Substitutions in a minibinder against a DUF1236 domain-containing protein

The target was a DUF1236 domain-containing protein from Hyphomicrobiales.

Target sequence: MSRSSVRAVPNVNFAVRVGTAIPRSVSLHPLPPAILTVVPAYRGLQFILVGDDIVIIDPDTYEIVDVIPA

Starting binder sequence: MRRRLREIKRLTKKYMKLDGGRSEFLRDMDKDVDSFEVGIAAAEEGGAANEEQAAMAEAAGFSLLDDYSIMLDILHHALLRYIAEVEARRAQ

Predicted structure:
């Protein structure tokens, strides 16, 4: 079991691609602040885990902004 | 985790050398990766040897070693995108 406090979202029923609106019932997680020095475009965004992918979400629109495969 | 860290370090140094250290993105990546390497080494040593570093990691929102793995995946992805752009420009 992972020691991370973030767990993958189970049984997703939405397409994991940029632009997809995800259900507002999905809990989002803040990005580690150290990321923002290298990827400032992610400021204000959050993430979820779907399978092995890290999925970057706009918390205002609940749309997928980026998909990061593991 | 350490393989991903080494790969990020290797690529960052390679492309910094190619552009003469001009990229702020690469300089920031290099600095962050060096800092993460220290934090990961301390966490792997069991944490008891360096309570100050463990407290700083928790204060920064990283309470578990697996959180470093997520962060490295994000940094690696950003670096690969940067490299792809550089290589596209060099191919003209």
């Amino acid at each position: 079991m992972s020691r991370s406090s973030v767990r993958a979202v189970p049984n997703v029923n939405f397409a994991v691609r940029v632009g997809t609106a995800i259900p507002r019932s999905v809990s989002l997680h803040p990005l580690p602040p150290a990321i923002l020095t290298v990827v400032p475009a992610y400021r204000g965004l959050q993430f979820i885990l779907v399978g092995d992918d890290i999925v970057i979400i706009d918390p205002d629109t609940y749309e997928i902004v980026d998909v990061i495969p593991a | 985790m350490r393989r991903r860290l080494r790969e990020i370090k290797r690529l960052t140094k390679k492309y910094m050398k190619l552009d003469g250290g001009r990229s702020e993105f690469l300089r920031d990546m290099d600095k962050d990766v060096d800092s993460f390497e220290v934090g990961i080494a301390a966490a792997e040593e069991g944490g008891a040897a360096n309570e100050e570093q463990a407290a700083m990691a928790e204060a920064a929102g990283f309470s578990l070693l697996d959180d470093y793995s997520i962060m490295l995946d994000i940094l690696h992805h950003a670096l690969l995108r940067y490299i792809a752009e550089v290589e596209a420009r060099r191919a003209q």

All structures and effects on binding described here were computed predictions, and none was measured.

1. Ala60Gly+Ile74Arg was examined first, and predicted binding worsened greatly relative to the starting design, which remained the reference. Binder Ile74, in helix 4, had rested against target Ile35, Tyr42 and Ile68, whereas binder Ala60, in helix 3, had no stable contact. The variant could not be placed reliably on the target. A charge introduced into a hydrophobic patch was the likely cause, although the glycine may also have destabilized its helix.

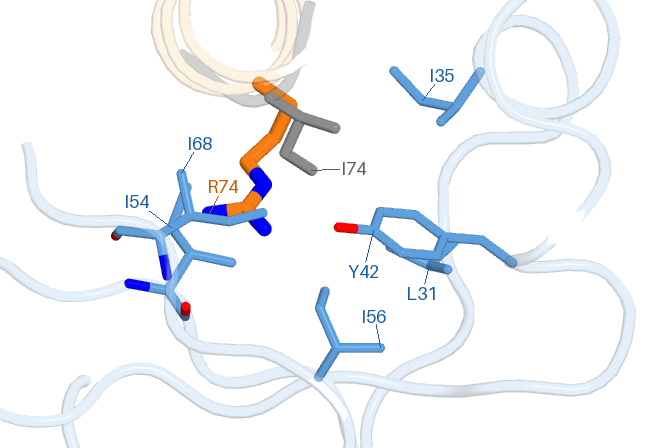
Ile74Arg laid onto the reference pose near target Ile35, Tyr42 and Ile68, with the old side chain gray, the new one orange and target residues blue. These views use one predicted model apiece and draw its polar contacts as dashes; a bond that most other predictions lack is treated as absent in the text.

2. The Arg81Tyr variant was predicted to bind worse and was dropped. Binder Arg81, in helix 4, had formed a salt bridge with target Asp66, and the tyrosine found no lasting partner. Because the substitution was made alone, the result suggested that this charge pair contributed to the interface.

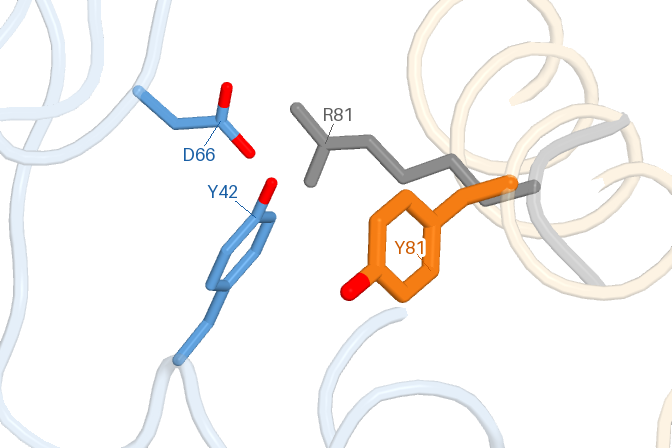
Arg81Tyr with target Tyr42 and Asp66.

3. The Asp32Trp+Ile74Asp substitutions severely compromised predicted affinity and were discarded. Binder Asp32, in helix 2, had hydrogen-bonded to target Thr37 and touched target Val38, but the variant gave no dependable binding geometry. As in variant 1, a charge at binder position 74 probably suited the hydrophobic patch poorly, though the bulky tryptophan could have contributed.

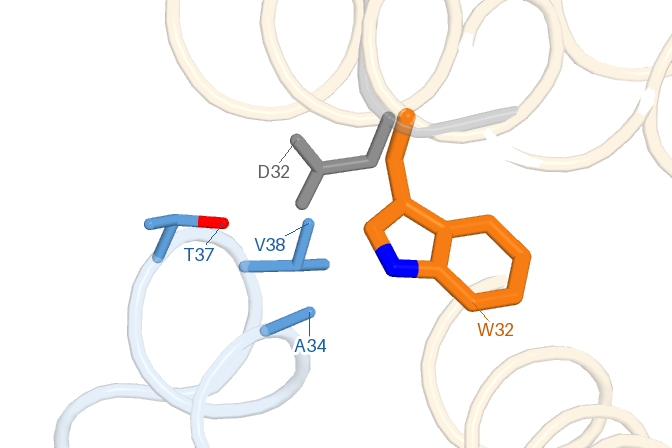
Asp32Trp laid onto the reference pose near target Ala34, Thr37 and Val38.

4. Introduced into this binder, Asp28Phe+Phe62Val was neutral for predicted binding and was not retained. Binder position 28, in helix 2, only grazed target Thr37 and Val38 with either side chain. Binder position 62, in a loop, had no persistent contact before or after, so the variant appeared to have gained and lost little.

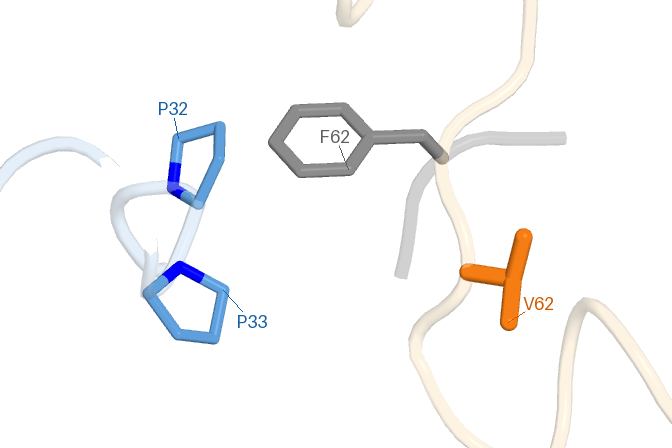
Phe62Val with target Pro32 and Pro33.

5. With Asp73Ala+Ile74Trp in place, the binder roughly matched the reference in predicted binding, and the reference stood. In binder helix 4, Ala73 met target Ala70, which the aspartate had only brushed. Binder Trp74 kept target Ile35 and Ile68, left Tyr42, and reached Leu31, Pro32, Phe47, Ile54 and Ile56. The binder shifted, forming some contacts elsewhere but losing others, including that of its Leu75 with target Val38. The patch thus seemed to tolerate a larger hydrophobic residue without net benefit.

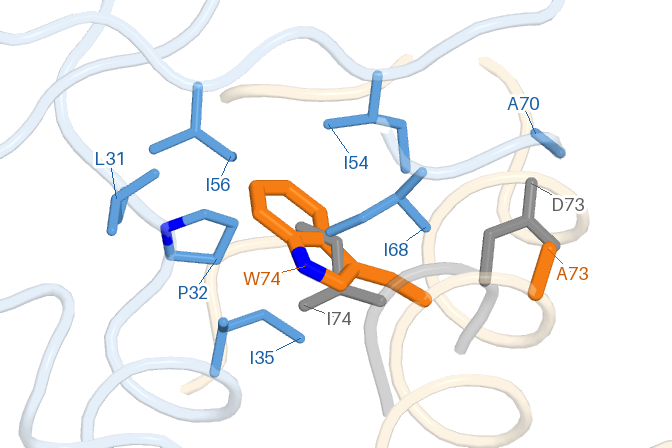
Asp73Ala+Ile74Trp with target Leu31, Pro32, Ile35, Ile54, Ile56, Ile68 and Ala70.

6. The binder bearing Ile70Val+Asp73Leu was predicted to perform like the reference and was set aside. In binder helix 4, Val70 kept the contact with target Phe47 and added target Pro32 and Ile54, while binder Leu73 also settled against Ile54. Binder Asp28 gained target Thr37, but binder Met29 lost target Val38. This redistribution of packing brought no evident advantage.

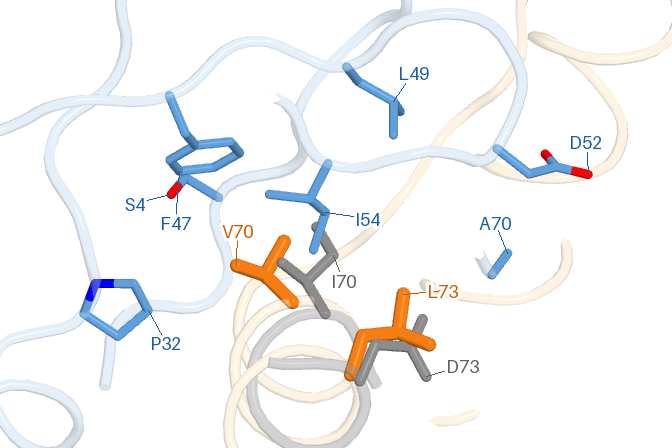
Ile70Val+Asp73Leu with nearby target residues, including Pro32, Phe47 and Ile54.

7. For Asp66Tyr, predicted binding held, and the reference was unchanged. Binder Asp66, in helix 4, had lain against target Arg3 and Ser4, whereas the tyrosine only skimmed Arg3. The original contacts were probably of little value, despite the opposite charges of aspartate and arginine.

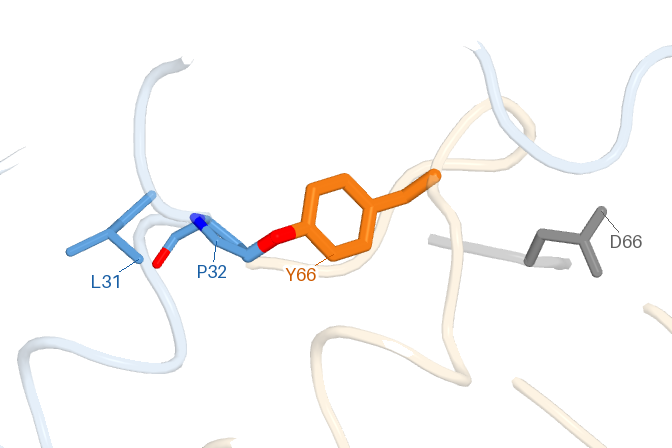
Binder Asp66Tyr, with the reference laid onto the new pose, near target Leu31 and Pro32.

8. The Ala60Asn+Leu64Tyr variant showed neither gain nor loss in predicted binding and was not carried forward. Binder Asn60 came marginally within reach of target Pro33 and Ala34, where alanine had no regular contact. Binder position 64, in helix 4, engaged the target with neither side chain. Both sites appeared peripheral in this background.

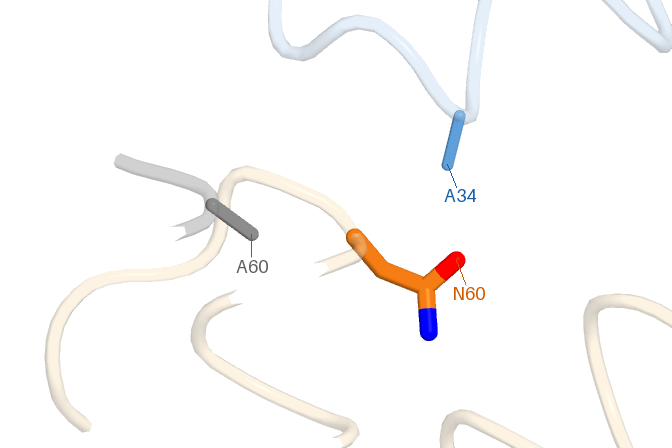
Ala60Asn, with the reference laid onto the new pose, near target Ala34.

9. The Asp32His substitution left predicted affinity about the same and was not adopted. The histidine lay against target Thr37 and Val38 but lacked the aspartate's hydrogen bond to Thr37. That bond was apparently dispensable, or packing by the ring compensated for it.

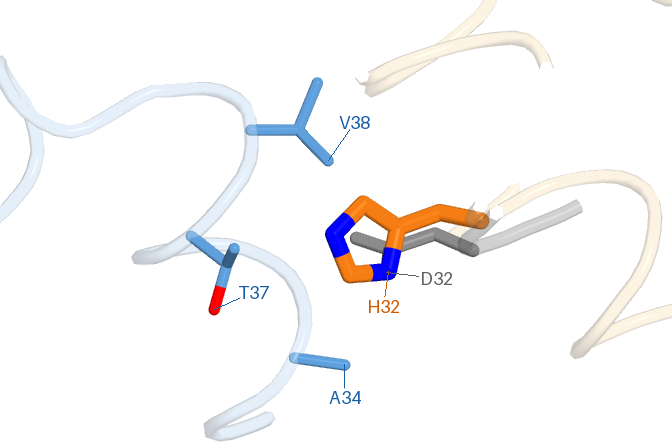
Asp32His with target Ala34, Thr37 and Val38.

10. Introduced alone, Asp73Arg was an improvement for predicted binding, and the variant became the reference. Binder Asp73 had made only glancing contact with target Ile54, Ile68 and Ala70. The arginine hydrogen-bonded to the backbone of target Asp52 and lay along target Ile54, and binder Asp28 gained contact with target Thr37. Arginine probably suited the site because its long chain can cover a hydrophobic residue while its tip donates a hydrogen bond, which the alanine and leucine side chains of variants 5 and 6 could not do. A positive charge may also have been favorable near target Asp52 and Asp53.

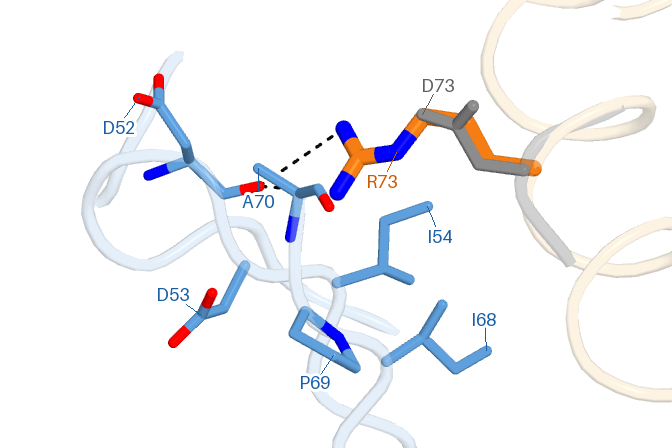
Asp73Arg with target Asp52, Asp53, Ile54, Ile68, Pro69 and Ala70.

11. With Asp28Asn+Asp32Val in place, the binder far outperformed the reference in predicted binding and replaced it. Binder Asp28 had simply touched target Thr37, whereas Asn28 also hydrogen-bonded to its backbone and reached target Val38. Binder Val32 covered both target residues, where the aspartate in this reference had met only Val38. In helix 4, binder Ile74 added target Ile54, and binder His77 formed a hydrogen bond to target Asp66. Neutral side chains plausibly fitted this uncharged stretch of target helix better than carboxylates, but neither substitution was tested separately.

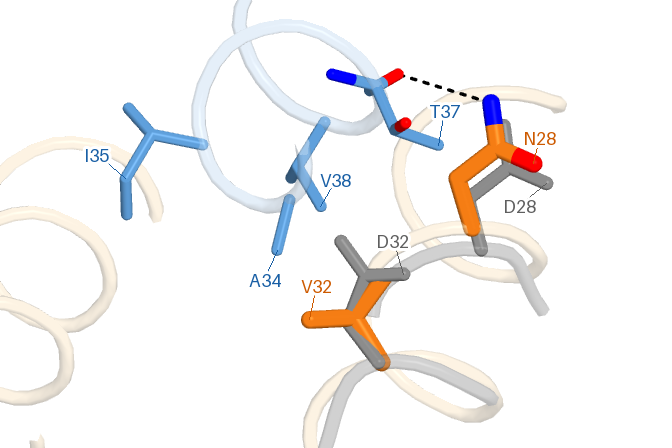
Asp28Asn+Asp32Val with target Ala34, Ile35, Thr37 and Val38.

12. The binder bearing Arg73Phe was predicted to underperform the reference by a wide margin, so Arg73 was kept. Phenylalanine contacted target Ile54 and Ala70 but could not maintain the bond to the backbone of target Asp52. The binder moved, gaining contacts with target Ser4 and Val6, while its Leu75 left target Ile35 and its His77 lost the bond to target Asp66. Packing alone appeared to be no substitute for the polar tip of arginine.

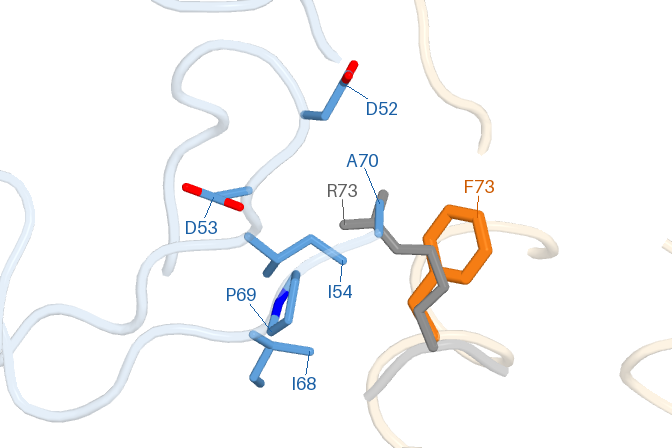
Arg73Phe with target Asp52, Asp53, Ile54, Ile68, Pro69 and Ala70.

13. When His77Met was examined, predicted binding held, and the histidine was retained. Methionine preserved the contact with target Ile68 and added target Pro69, but gave up the hydrogen bond to target Asp66. Either that bond contributed little or the added nonpolar contact offset its loss.

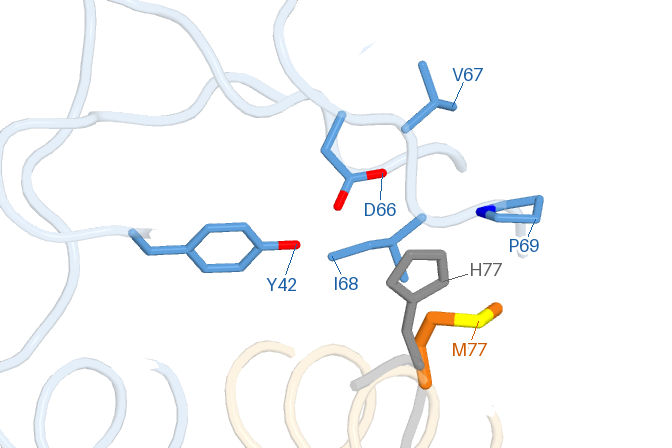
His77Met with target Tyr42, Asp66, Val67, Ile68 and Pro69.

14. The Phe25Trp+Leu64Tyr variant was predicted to bind far worse and was dropped. Binder Trp25, in helix 2, stayed against target Val38 and added a hydrogen bond to its backbone. Binder Tyr64 newly contacted target Arg3 and Ser4, bonding to the Arg3 backbone. However, binder Asn28 lost its bond to target Thr37, and both it and binder Val32 parted from target Val38. The larger indole may have displaced these neighbors. Tyr64 had been tolerated in variant 8, but in a different background, so the loss could not be assigned to either substitution.

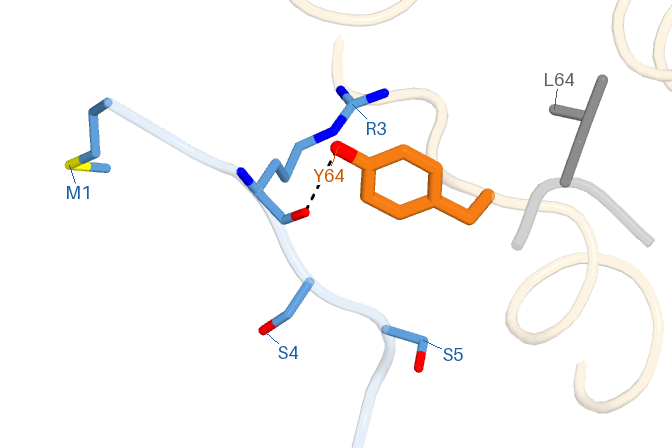
Leu64Tyr with target Met1, Arg3, Ser4 and Ser5.

15. The Glu7Arg substitution spared predicted affinity but was not carried forward. Binder position 7, in helix 1, had no sustained contact with the target in either form, which probably explained why reversing its charge mattered so little.

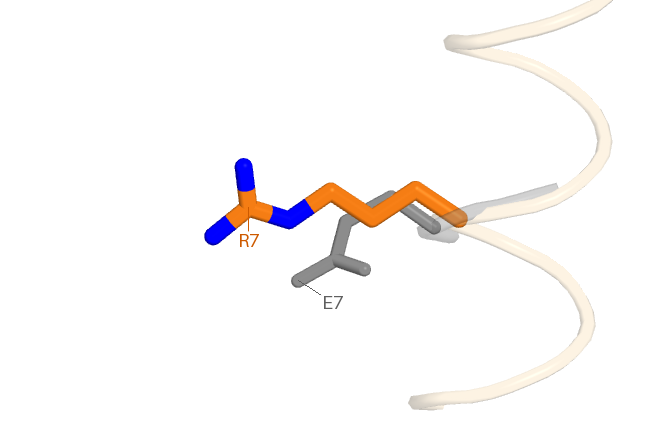
Glu7Arg, with no target residue close enough to be drawn.

16. Introduced together, Lys31Arg+Phe36Tyr was a neutral change for predicted binding, and the reference stood. In binder helix 2, Arg31 only just reached target Thr37, and Tyr36 sat against target Ala34 as the phenylalanine had. Binder Val32 traded target Thr37 for Ala34, binder Met71 gained target Phe47, and binder His77 lost its bond to target Asp66. Both substitutions largely conserved side-chain character, consistent with the outcome.

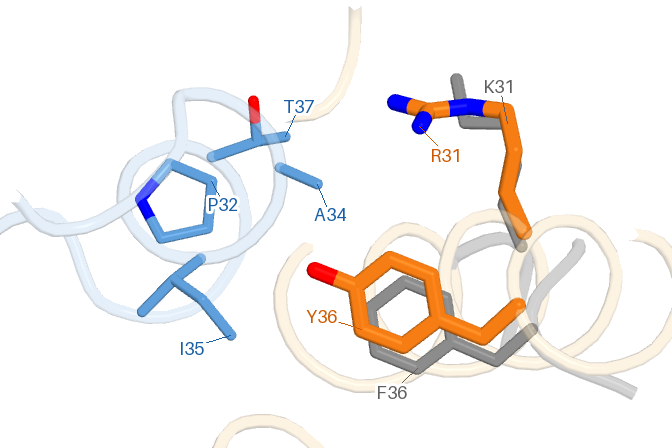
Lys31Arg+Phe36Tyr with target Pro32, Ala34, Ile35 and Thr37.

17. With Val32Phe+Arg81His in place, the binder fell far below the reference in predicted binding and was rejected. Binder Phe32 contacted target Ala34 and Val38 instead of Thr37 and Val38, and binder His81 did not sustain the salt bridge to target Asp66. The pose changed, separating binder Asn28 from target Thr37 and binder Phe36 from target Ala34. Variant 2 suggested that losing the salt bridge was part of the cost, and crowding by the phenyl ring may have added to it.

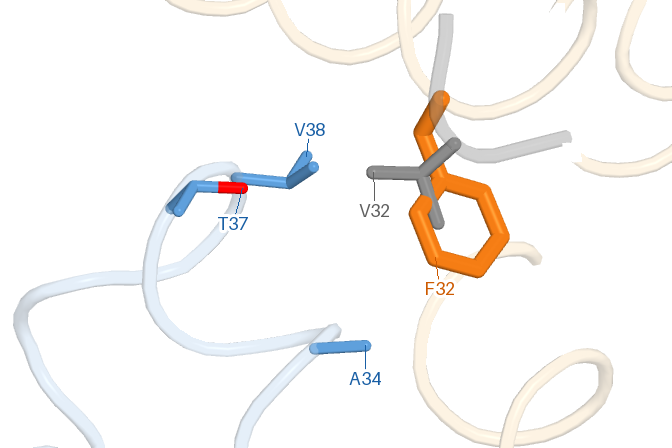
Val32Phe with target Ala34, Thr37 and Val38.

18. The binder bearing Asp66Glu+Asp67Phe was predicted to outperform the reference and was adopted. Neither aspartate, both in binder helix 4, had a stable target contact in the reference. Binder Glu66 now reached target Arg3, and binder Phe67 rested on target Pro32. Binder Phe36 gained target Ile35, binder Glu52 gained target Pro33, and binder Val32 moved from target Thr37 to Ala34, while binder His77 lost its bond to target Asp66. Aromatic rings pack well against proline, and glutamate reaches farther than aspartate, so either substitution or both could have accounted for the gain.

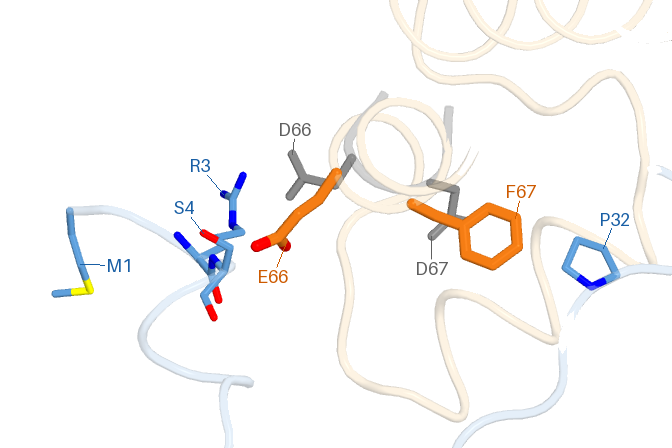
Binder Asp66Glu+Asp67Phe with target Met1, Arg3, Ser4 and Pro32.

Variant 18 was the best design overall. It carried Asp28Asn+Asp32Val+Asp66Glu+Asp67Phe+Asp73Arg, had a confidently modelled interface, and was predicted to bind far better than the starting design.

Final binder sequence: MRRRLREIKRLTKKYMKLDGGRSEFLRNMDKVVDSFEVGIAAAEEGGAANEEQAAMAEAAGFSLLEFYSIMLRILHHALLRYIAEVEARRAQ

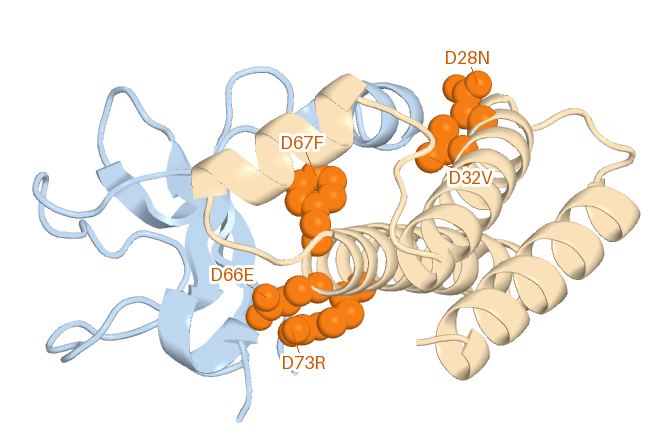
The whole final complex, with the target pale blue, the binder pale orange and side chains that differ from the start shown as orange spheres.

Against this target, the predictions favored a hydrophobic face on binder helix 4. Binder Phe67, Ile70, Met71, Ile74 and Leu75 together covered target Pro32, Ile35, Val38, Tyr42, Phe47, Leu49, Ile54 and Ile68. Long, positively charged side chains were favored beside this face, with binder Arg73 reaching the backbone of target Asp52 and binder Arg81 pairing with target Asp66. Binder position 77 accepted histidine or methionine.

On binder helix 2, the predictions favored uncharged residues against target Ala34, Thr37 and Val38: an asparagine at 28 for the backbone hydrogen bond together with a compact valine at 32, alongside binder Phe25, Met29 and an aromatic residue at 36. In the final model, binder Met56, Ala60, Gly61 and Phe62 also engaged the target around its Arg7, His29 and Pro30, although no variant established their importance.

The changes to avoid, according to the predictions, were a charge at binder position 74 and replacement of either interface arginine. Large aromatic residues at 32 and tryptophan at 25 were also suspect, though these, like the charges at 74, appeared only in paired substitutions. Added contacts brought no predicted benefit when they came with a shifted pose or loosened the hold of binder helix 2 on target Val38.